# Designing a nanobody against a Desulfosarcina PadR domain

The target is the transcription regulator PadR N-terminal domain-containing protein from Desulfosarcina: MNRNSVGPAMSQKIFSMNLEVETVSLYLLCCAVADTGAAITRTTLQDKWNGSRASLERELRRLEEKNILCRDDAEAEGYPVYQMVGEKRWR

The starting nanobody, numbered sequentially along its chain, is: QVQLQESGGGLVQAGGSLRLSCAASGTISNIIAMGWYRQAPGKEREFVAAIVNGRHTYYADSVKGRFTISRDNAKNTVYLQMNSLKPEDTAVYYCAVWQLLGDGSGLRVYWGQGTQVTVSS

Modelled complex:
């Protein structure tokens, strides 16, 4: 499926939440991954993340704490898949 | 391959003004946002302002009403006009640029080397 007509991949609210640059950067990367149709996972993010795995894990937790990302924990032995949460529900 | 050149910092009395500039050069297509962060001695780096898609502006609460971010799209240059400066604004100011690669393969963040702003009482 061609994604040229998909709506905005990014909420500009991300800049108004007084977040660290690394947190904003991970959100924007998640938007870019989702725009290609790929699942948002640690594996798909790590290939494009410009920091350590530890920093990636930290920033994922920060986005989850703000309810900007949520994860599907249905895979007990697999890697979690993250979903982008609508900006109206961000804390 | 984006190079950033910051300028405009310096020493100023409280209540004064400074204008920072950050010019982007090199491979500059698909810059989706430009902004400023600052870091005071002994503190973590904090967000100051950003301009998204060349038109939507955002500010930290501590600078709203005093600072104005703008962008000259033809020059790929972002400006930060800082008015009513306070000693608490003393910091190294860093330009940040977000470039989204066109094939969806990743986001790149570029940093300037920083420009010192010192506000004396």
């Amino acid at each position: 499926m061609n994604r040229n007509s998909v709506g905005p991949a990014m909420s500009q609210k991300i800049f108004s939440m007084n977040l660290e640059v690394e947190t904003v950067s991970l959100y924007l990367l998640c938007c870019a991954v989702a725009d290609t149709g790929a699942a948002i996972t640690r594996t798909t993010l790590q290939d494009k993340w410009n920091g350590s795995r530890a920093s990636l894990e930290r920033e994922l937790r920060r986005l989850e704490e703000k309810n900007i990302l949520c994860r599907d924990d249905a895979e007990a032995e697999g890697y979690p898949v993250y979903q982008m949460v609508g900006e109206k529900r961000w804390r | 391959q984006v190079q950033l050149q910051e300028s405009g910092g310096g020493l100023v009395q409280a209540g004064g003004s400074l204008r920072l500039s950050c010019a982007a050069s090199g491979t500059i297509s698909n810059i989706i946002a430009m902004g400023w962060y600052r870091q005071a001695p002994g503190k973590e780096r904090e967000f100051v302002a950003a301009i998204v898609n060349g038109r939507h502006t955002y500010y930290a609460d501590s600078v709203k009403g005093r600072f104005t971010i703008s962008r000259d799209n033809a020059k790929n240059t972002v400006y930060l006009q800082m008015n009513s400066l306070k000693p608490e604004d003393t910091a190294v100011y860093y330009c940040a640029v977000w470039q989204l690669l066109g094939d969806g393969s990743g986001l790149r963040v570029y940093w300037g080397q920083g420009t010192q702003v010192t506000v004396s009482s």

All structures and binding effects reported here are computed predictions, and none is a measurement.

## Histidine 56 to tyrosine, aspartate 103 to asparagine

With histidine 56 to tyrosine and aspartate 103 to asparagine, predicted binding is about steady. In CDR2, position 56 trades a faint contact with the target's Gln12 for packing against Val6, while position 103 in CDR3 loses its slight hold on the target's Thr36. The starting design remains the incumbent.

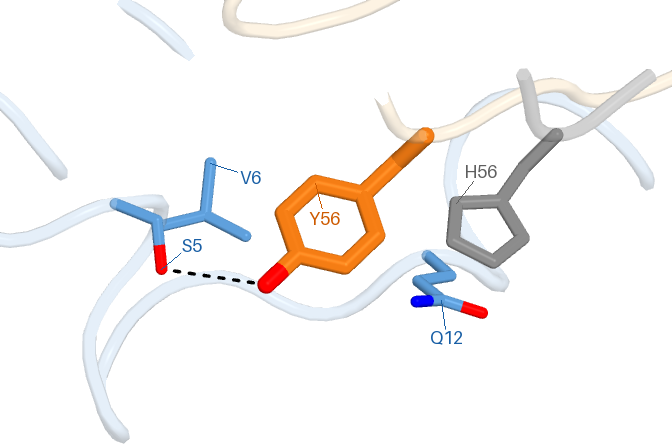
Histidine 56 to tyrosine near target Val6 and Gln12, with the old side chain gray, the new one orange and target residues blue. In every panel, a dashed line is a polar contact in that particular model; the description keeps to bonds found in a majority of the models.

## Tyrosine 58 to glutamate

The tyrosine 58 to glutamate variant is predicted to bind far more strongly than the incumbent, and replaces it. The CDR2 tyrosine lies against the target's Gln12 and Phe15, hydrogen bonding to Gln12. Glutamate still packs on Gln12 but also reaches the target's Ser16 and hydrogen bonds to it. A flexible carboxylate may suit this polar patch better than a ring.

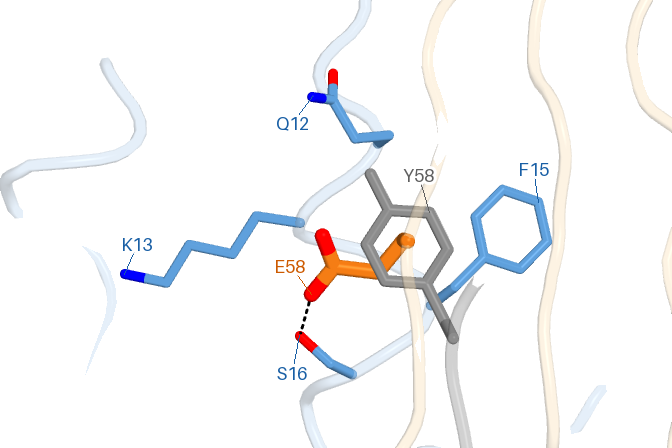
Tyrosine 58 to glutamate beside target Gln12, Phe15 and Ser16.

## Glutamate 58 to glutamine, leucine 100 to proline

Changing glutamate 58 to glutamine and leucine 100 to proline sharply reduces predicted binding. No reliable complex emerges. Glutamine removes the charge beside the target's Ser16, while proline constrains CDR3 where leucine meets the target's Ala32. Either could be responsible.

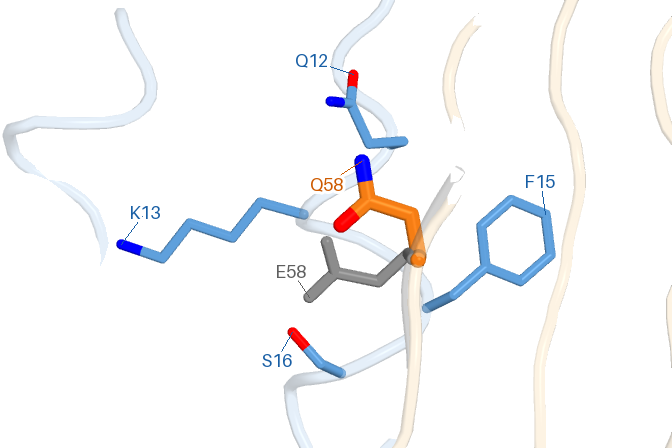
Glutamate 58 to glutamine, overlaid on the earlier pose near target Gln12 and Ser16.

## Alanine 50 to tyrosine

Carrying alanine 50 to tyrosine, the binder is expected to interact far more weakly than the incumbent. The CDR2 alanine sits against the target's Phe15, probably leaving too little room for another ring, and the variant cannot be placed with confidence.

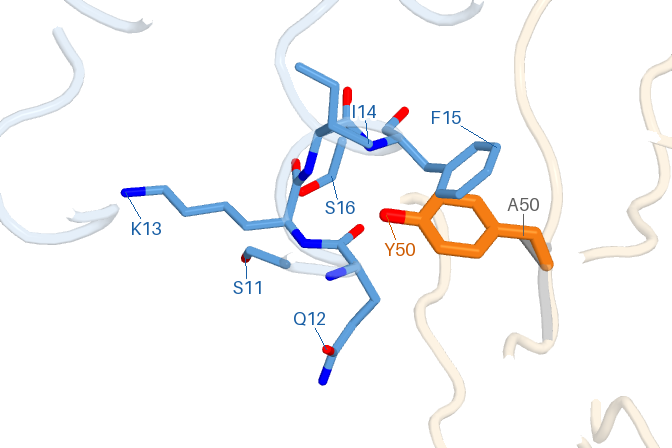
Alanine 50 to tyrosine, overlaid on the earlier pose near target Phe15.

## Leucine 100 to valine

For leucine 100 to valine, the conclusion is that predicted binding deteriorates. Leucine reaches from CDR3 to the target's Ala32, whereas valine makes no lasting contact. Its shorter reach, or the effect of its branching on the loop, may be the cause.

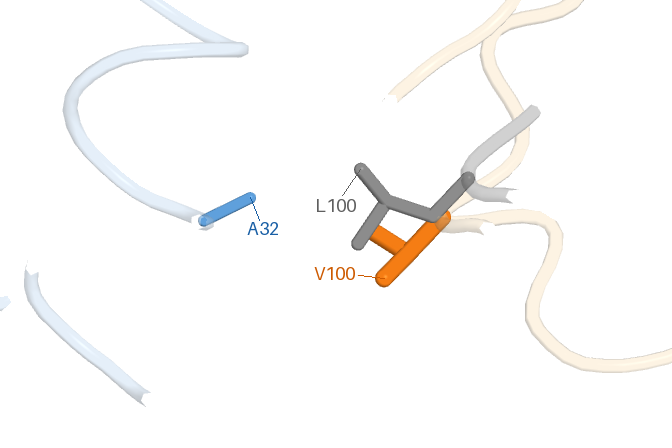
Leucine 100 to valine near target Ala32.

## Isoleucine 32 to arginine, leucine 107 to glycine

With isoleucine 32 to arginine and leucine 107 to glycine, predicted binding is much worse. The binder's placement becomes uncertain. Arginine brings charge to a CDR1 position near the target's nonpolar Met10 and Leu28, and glycine removes CDR3 packing against target Ser25 and Leu28. Both plausibly contribute.

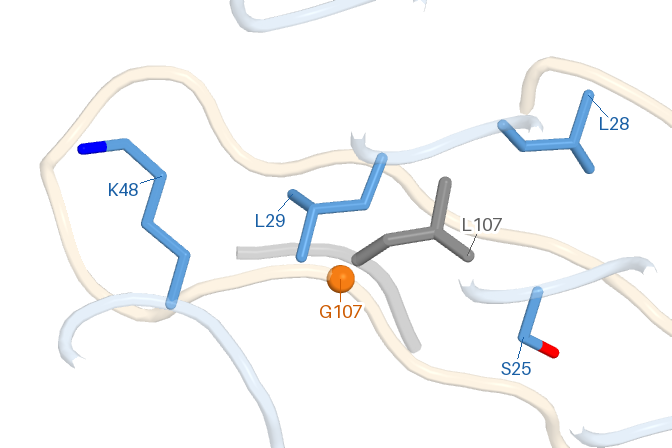
Leucine 107 to glycine near target Ser25 and Leu28.

## Histidine 56 to serine, tryptophan 98 to valine

The design combining histidine 56 to serine and tryptophan 98 to valine is predicted to bind far more weakly. No dependable arrangement results. His56 only grazes the target's Gln12, but Trp98 in CDR3 covers target Phe15, Ser25 and Leu28 and hydrogen bonds to Ser25. Losing that ring is the likelier cause, although the design does not isolate it.

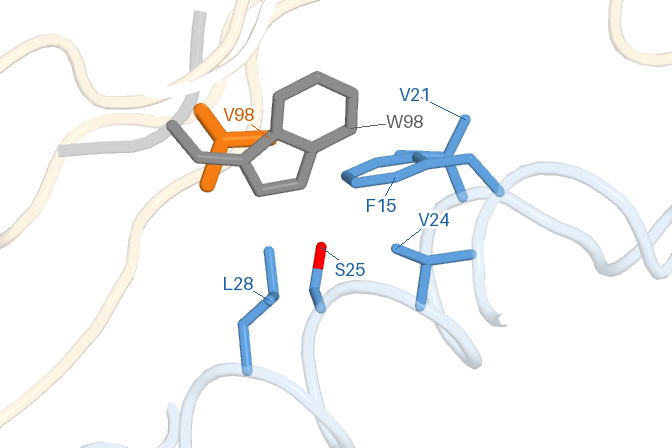
Tryptophan 98 to valine near target Phe15, Ser25 and Leu28.

## Glycine 106 to valine, valine 109 to isoleucine

Changing glycine 106 to valine and valine 109 to isoleucine greatly reduces predicted binding. The geometry of the complex is left unresolved. In the incumbent's CDR3, Gly106 skims the target's Leu29 and Lys48, and Val109 rests on target Val21. Added bulk could crowd either site, or the loop may need glycine's flexibility.

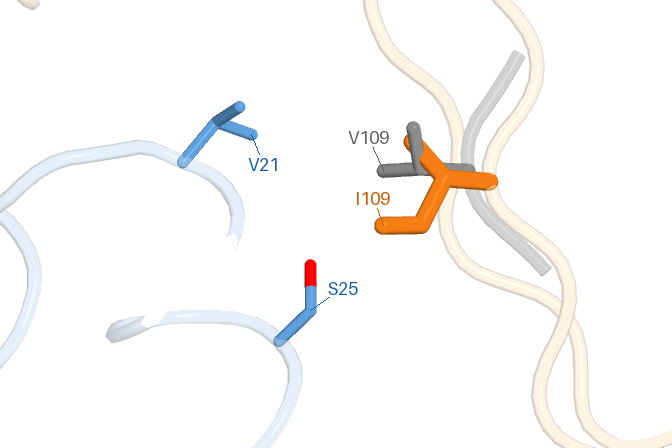
Valine 109 to isoleucine near target Val21 and Ser25.

## Isoleucine 32 to leucine, aspartate 103 to glycine

Carrying isoleucine 32 to leucine and aspartate 103 to glycine, the binder forms a stronger predicted interaction and becomes the incumbent. Leucine packs against the target's Leu28, which isoleucine only brushes, while position 103 has no stable contact in either form. The binder's Leu107 gains a backbone-to-backbone hydrogen bond with target Lys48, and its Leu100 leaves target Ala32. Closer nonpolar packing and a resettled CDR3 may both help.

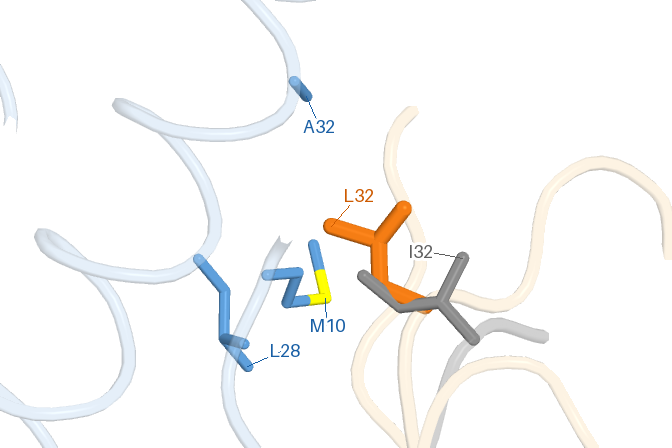
Isoleucine 32 to leucine near target Met10, Leu28 and Ala32.

## Tryptophan 98 to leucine, valine 109 to arginine

For tryptophan 98 to leucine with valine 109 to arginine, predicted binding deteriorates severely. No credible complex forms. Leucine cannot reproduce the ring's hydrogen bond to the target's Ser25, and arginine places a long, charged side chain near target Val21. Their effects cannot be separated.

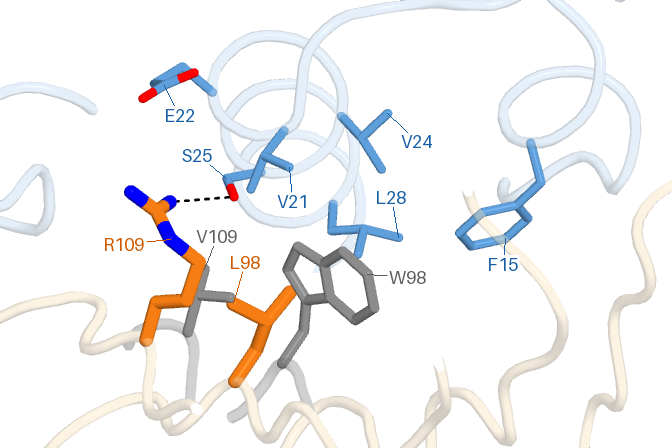
Tryptophan 98 to leucine and valine 109 to arginine near target Phe15, Val21, Ser25 and Leu28.

## Glutamate 58 to tyrosine

With glutamate 58 to tyrosine, predicted binding is much worse. The restored ring packs on the target's Gln12 and Phe15 but gives up Ser16. The binder's Ala33 and Val52 also lose their packing on target Phe15 and Gln12, respectively, suggesting that tyrosine disturbs the fit of its neighbours.

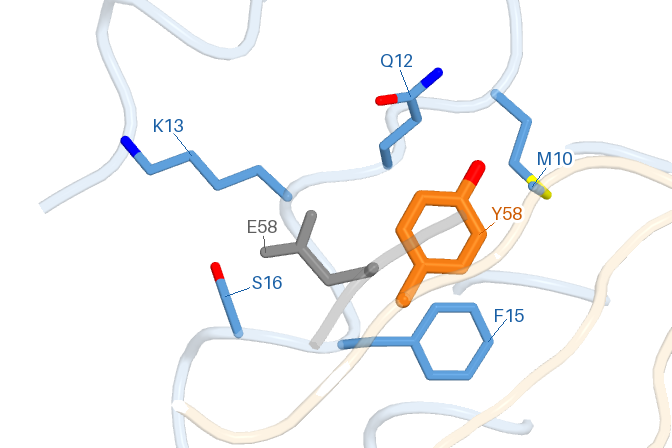
Glutamate 58 to tyrosine beside target Gln12, Phe15 and Ser16.

## Serine 105 to lysine, leucine 107 to isoleucine

The design with serine 105 to lysine and leucine 107 to isoleucine is predicted to bind on a par with the incumbent, which stays. Both CDR3 positions lose their backbone hydrogen bonds to the target's Asn50. Isoleucine keeps the contacts with target Ser25 and Lys48 and adds packing on Leu29 and Trp49, which may compensate.

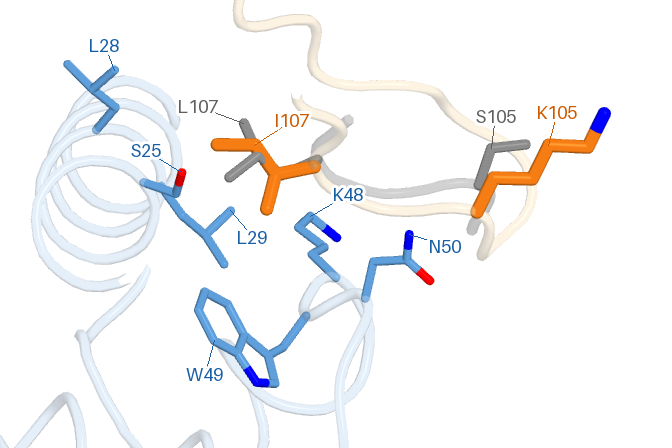
Serine 105 to lysine and leucine 107 to isoleucine near target Ser25, Leu29, Lys48, Trp49 and Asn50.

## Alanine 50 to methionine

Changing alanine 50 to methionine reduces predicted binding. Methionine still meets the target's Phe15, and the binder gains contacts with target Ser16 and Ala32. However, its Leu32 comes away from target Leu28, and its Leu107 loses the backbone bond to target Lys48. The larger side chain appears to shift the binder.

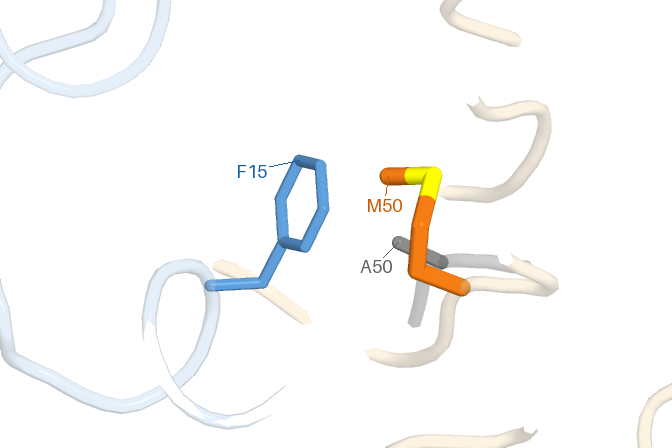
Alanine 50 to methionine against target Phe15.

## Alanine 50 to proline, tyrosine 59 to phenylalanine

Carrying alanine 50 to proline and tyrosine 59 to phenylalanine, the binder roughly matches the incumbent in predicted binding and does not replace it. The compact proline packs on the target's Gln12 instead of Phe15, while position 59 in CDR2 loses a marginal contact with target Ser16. The binder's Glu58 also loses Ser16, so that hydrogen bond may not wholly explain glutamate's advantage. New packing by binder Ala33 and Val109, on target Leu28 and Val21 respectively, may offset the losses.

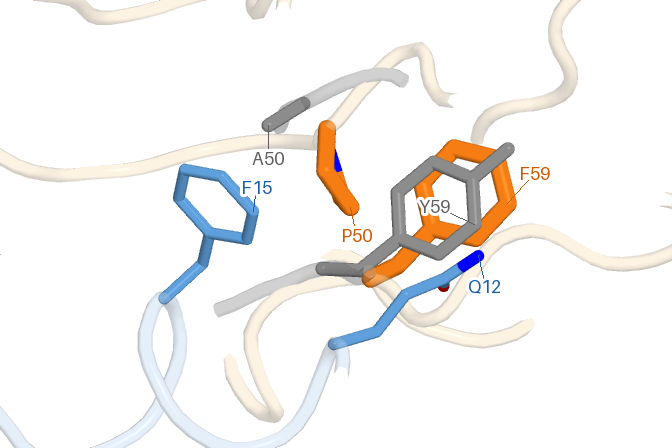
Alanine 50 to proline and tyrosine 59 to phenylalanine near target Gln12 and Phe15.

## Tryptophan 98 to serine

For tryptophan 98 to serine, the result is a steep fall in predicted binding. The variant finds no convincing position. Serine can hydrogen bond but is too small to span the target's Phe15, Ser25 and Leu28. Made alone, this mutation supports the inference that the ring anchors the interface.

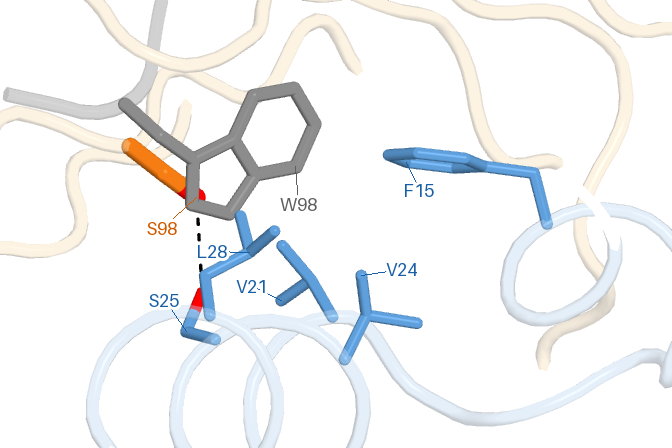
Tryptophan 98 to serine near target Phe15, Ser25 and Leu28.

## Histidine 56 to phenylalanine, serine 105 to glycine

With histidine 56 to phenylalanine and serine 105 to glycine, predicted binding improves, and this design becomes the incumbent. Position 56 still packs on the target's Gln12, and the backbone at 105 still hydrogen bonds to target Asn50. These unchanged contacts do not explain the gain, which cannot be assigned to either mutation.

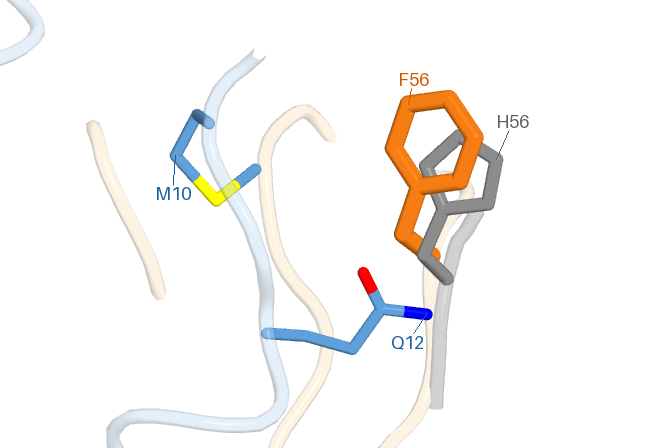
Histidine 56 to phenylalanine near target Met10 and Gln12.

## Leucine 100 to valine, leucine 107 to alanine

The design with leucine 100 to valine and leucine 107 to alanine is predicted to bind far more weakly. Its orientation on the target is uncertain. In the incumbent, Leu100 packs on the target's Leu29 and Lys48, and Leu107 on target Ser25 and Trp49. Shortening both probably removes the packing that supports CDR3's backbone hydrogen bonds.

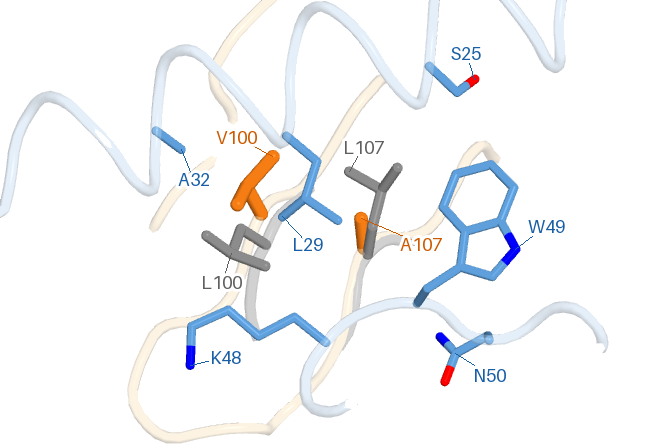
Leucine 100 to valine and leucine 107 to alanine, overlaid on the earlier pose near target Ser25, Leu29, Lys48 and Trp49.

## Leucine 32 to phenylalanine, glycine 106 to asparagine

Changing leucine 32 to phenylalanine and glycine 106 to asparagine strongly reduces predicted binding. No trustworthy structure results. A ring may be too large where leucine fits against the target's Leu28 and Ala32, and asparagine may strain the loop beside target Lys48 and Asn50.

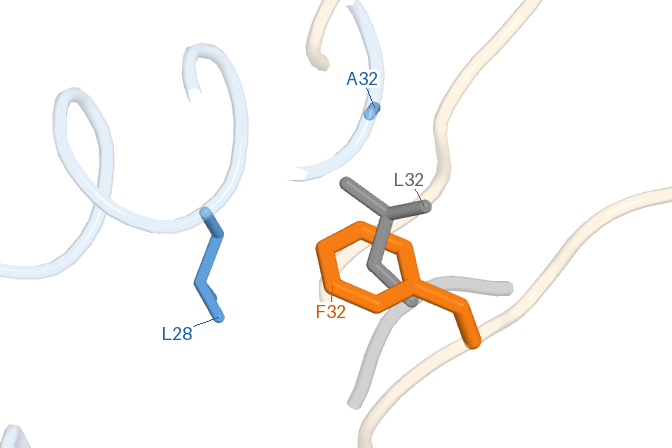
Leucine 32 to phenylalanine, overlaid on the earlier pose near target Leu28 and Ala32.

## The final design and what the target favors

The best design carries isoleucine 32 to leucine, histidine 56 to phenylalanine, tyrosine 58 to glutamate, aspartate 103 to glycine and serine 105 to glycine. Its interface is confidently modelled, and its predicted binding is far stronger than that of the start.

Its sequence is: QVQLQESGGGLVQAGGSLRLSCAASGTISNILAMGWYRQAPGKEREFVAAIVNGRFTEYADSVKGRFTISRDNAKNTVYLQMNSLKPEDTAVYYCAVWQLLGGGGGLRVYWGQGTQVTVSS

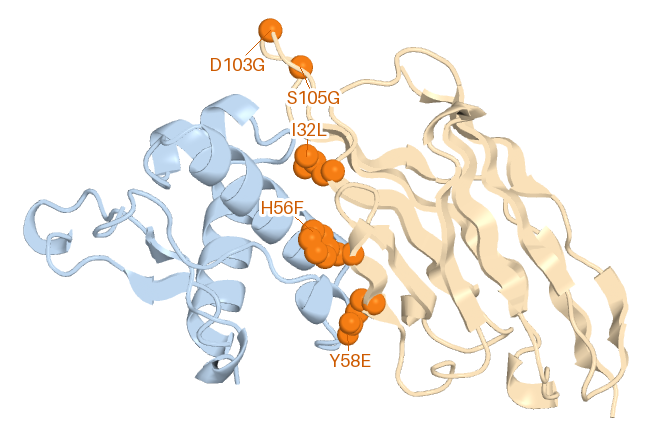
The final complex, with the target pale blue, the binder pale orange and side chains differing from the start as orange spheres.

The predictions favor a largely nonpolar interface centred on the binder's Trp98, which covers target Phe15 and Leu28 and hydrogen bonds to Ser25. Binder Ala33, Phe47, Ala50 and Val52 also surround target Phe15, while framework Tyr37 and Trp111 cover target Val21. At the binder's position 58, glutamate is clearly preferred to tyrosine beside target Gln12 and Ser16.

The binder is best served by a compact residue at 50, leucine at 32 and 100, and leucine or isoleucine at 107, whose backbone bonds to target Lys48. Its Phe56, Gly103 and Gly105, like Leu32, are supported only by paired mutations. The predictions argue against shrinking binder residue 98 or 100 and against a bulky residue at 50. On the weaker evidence of paired mutations, they also discourage shrinking 107, replacing Gly106, enlarging 109, and placing arginine or phenylalanine at 32.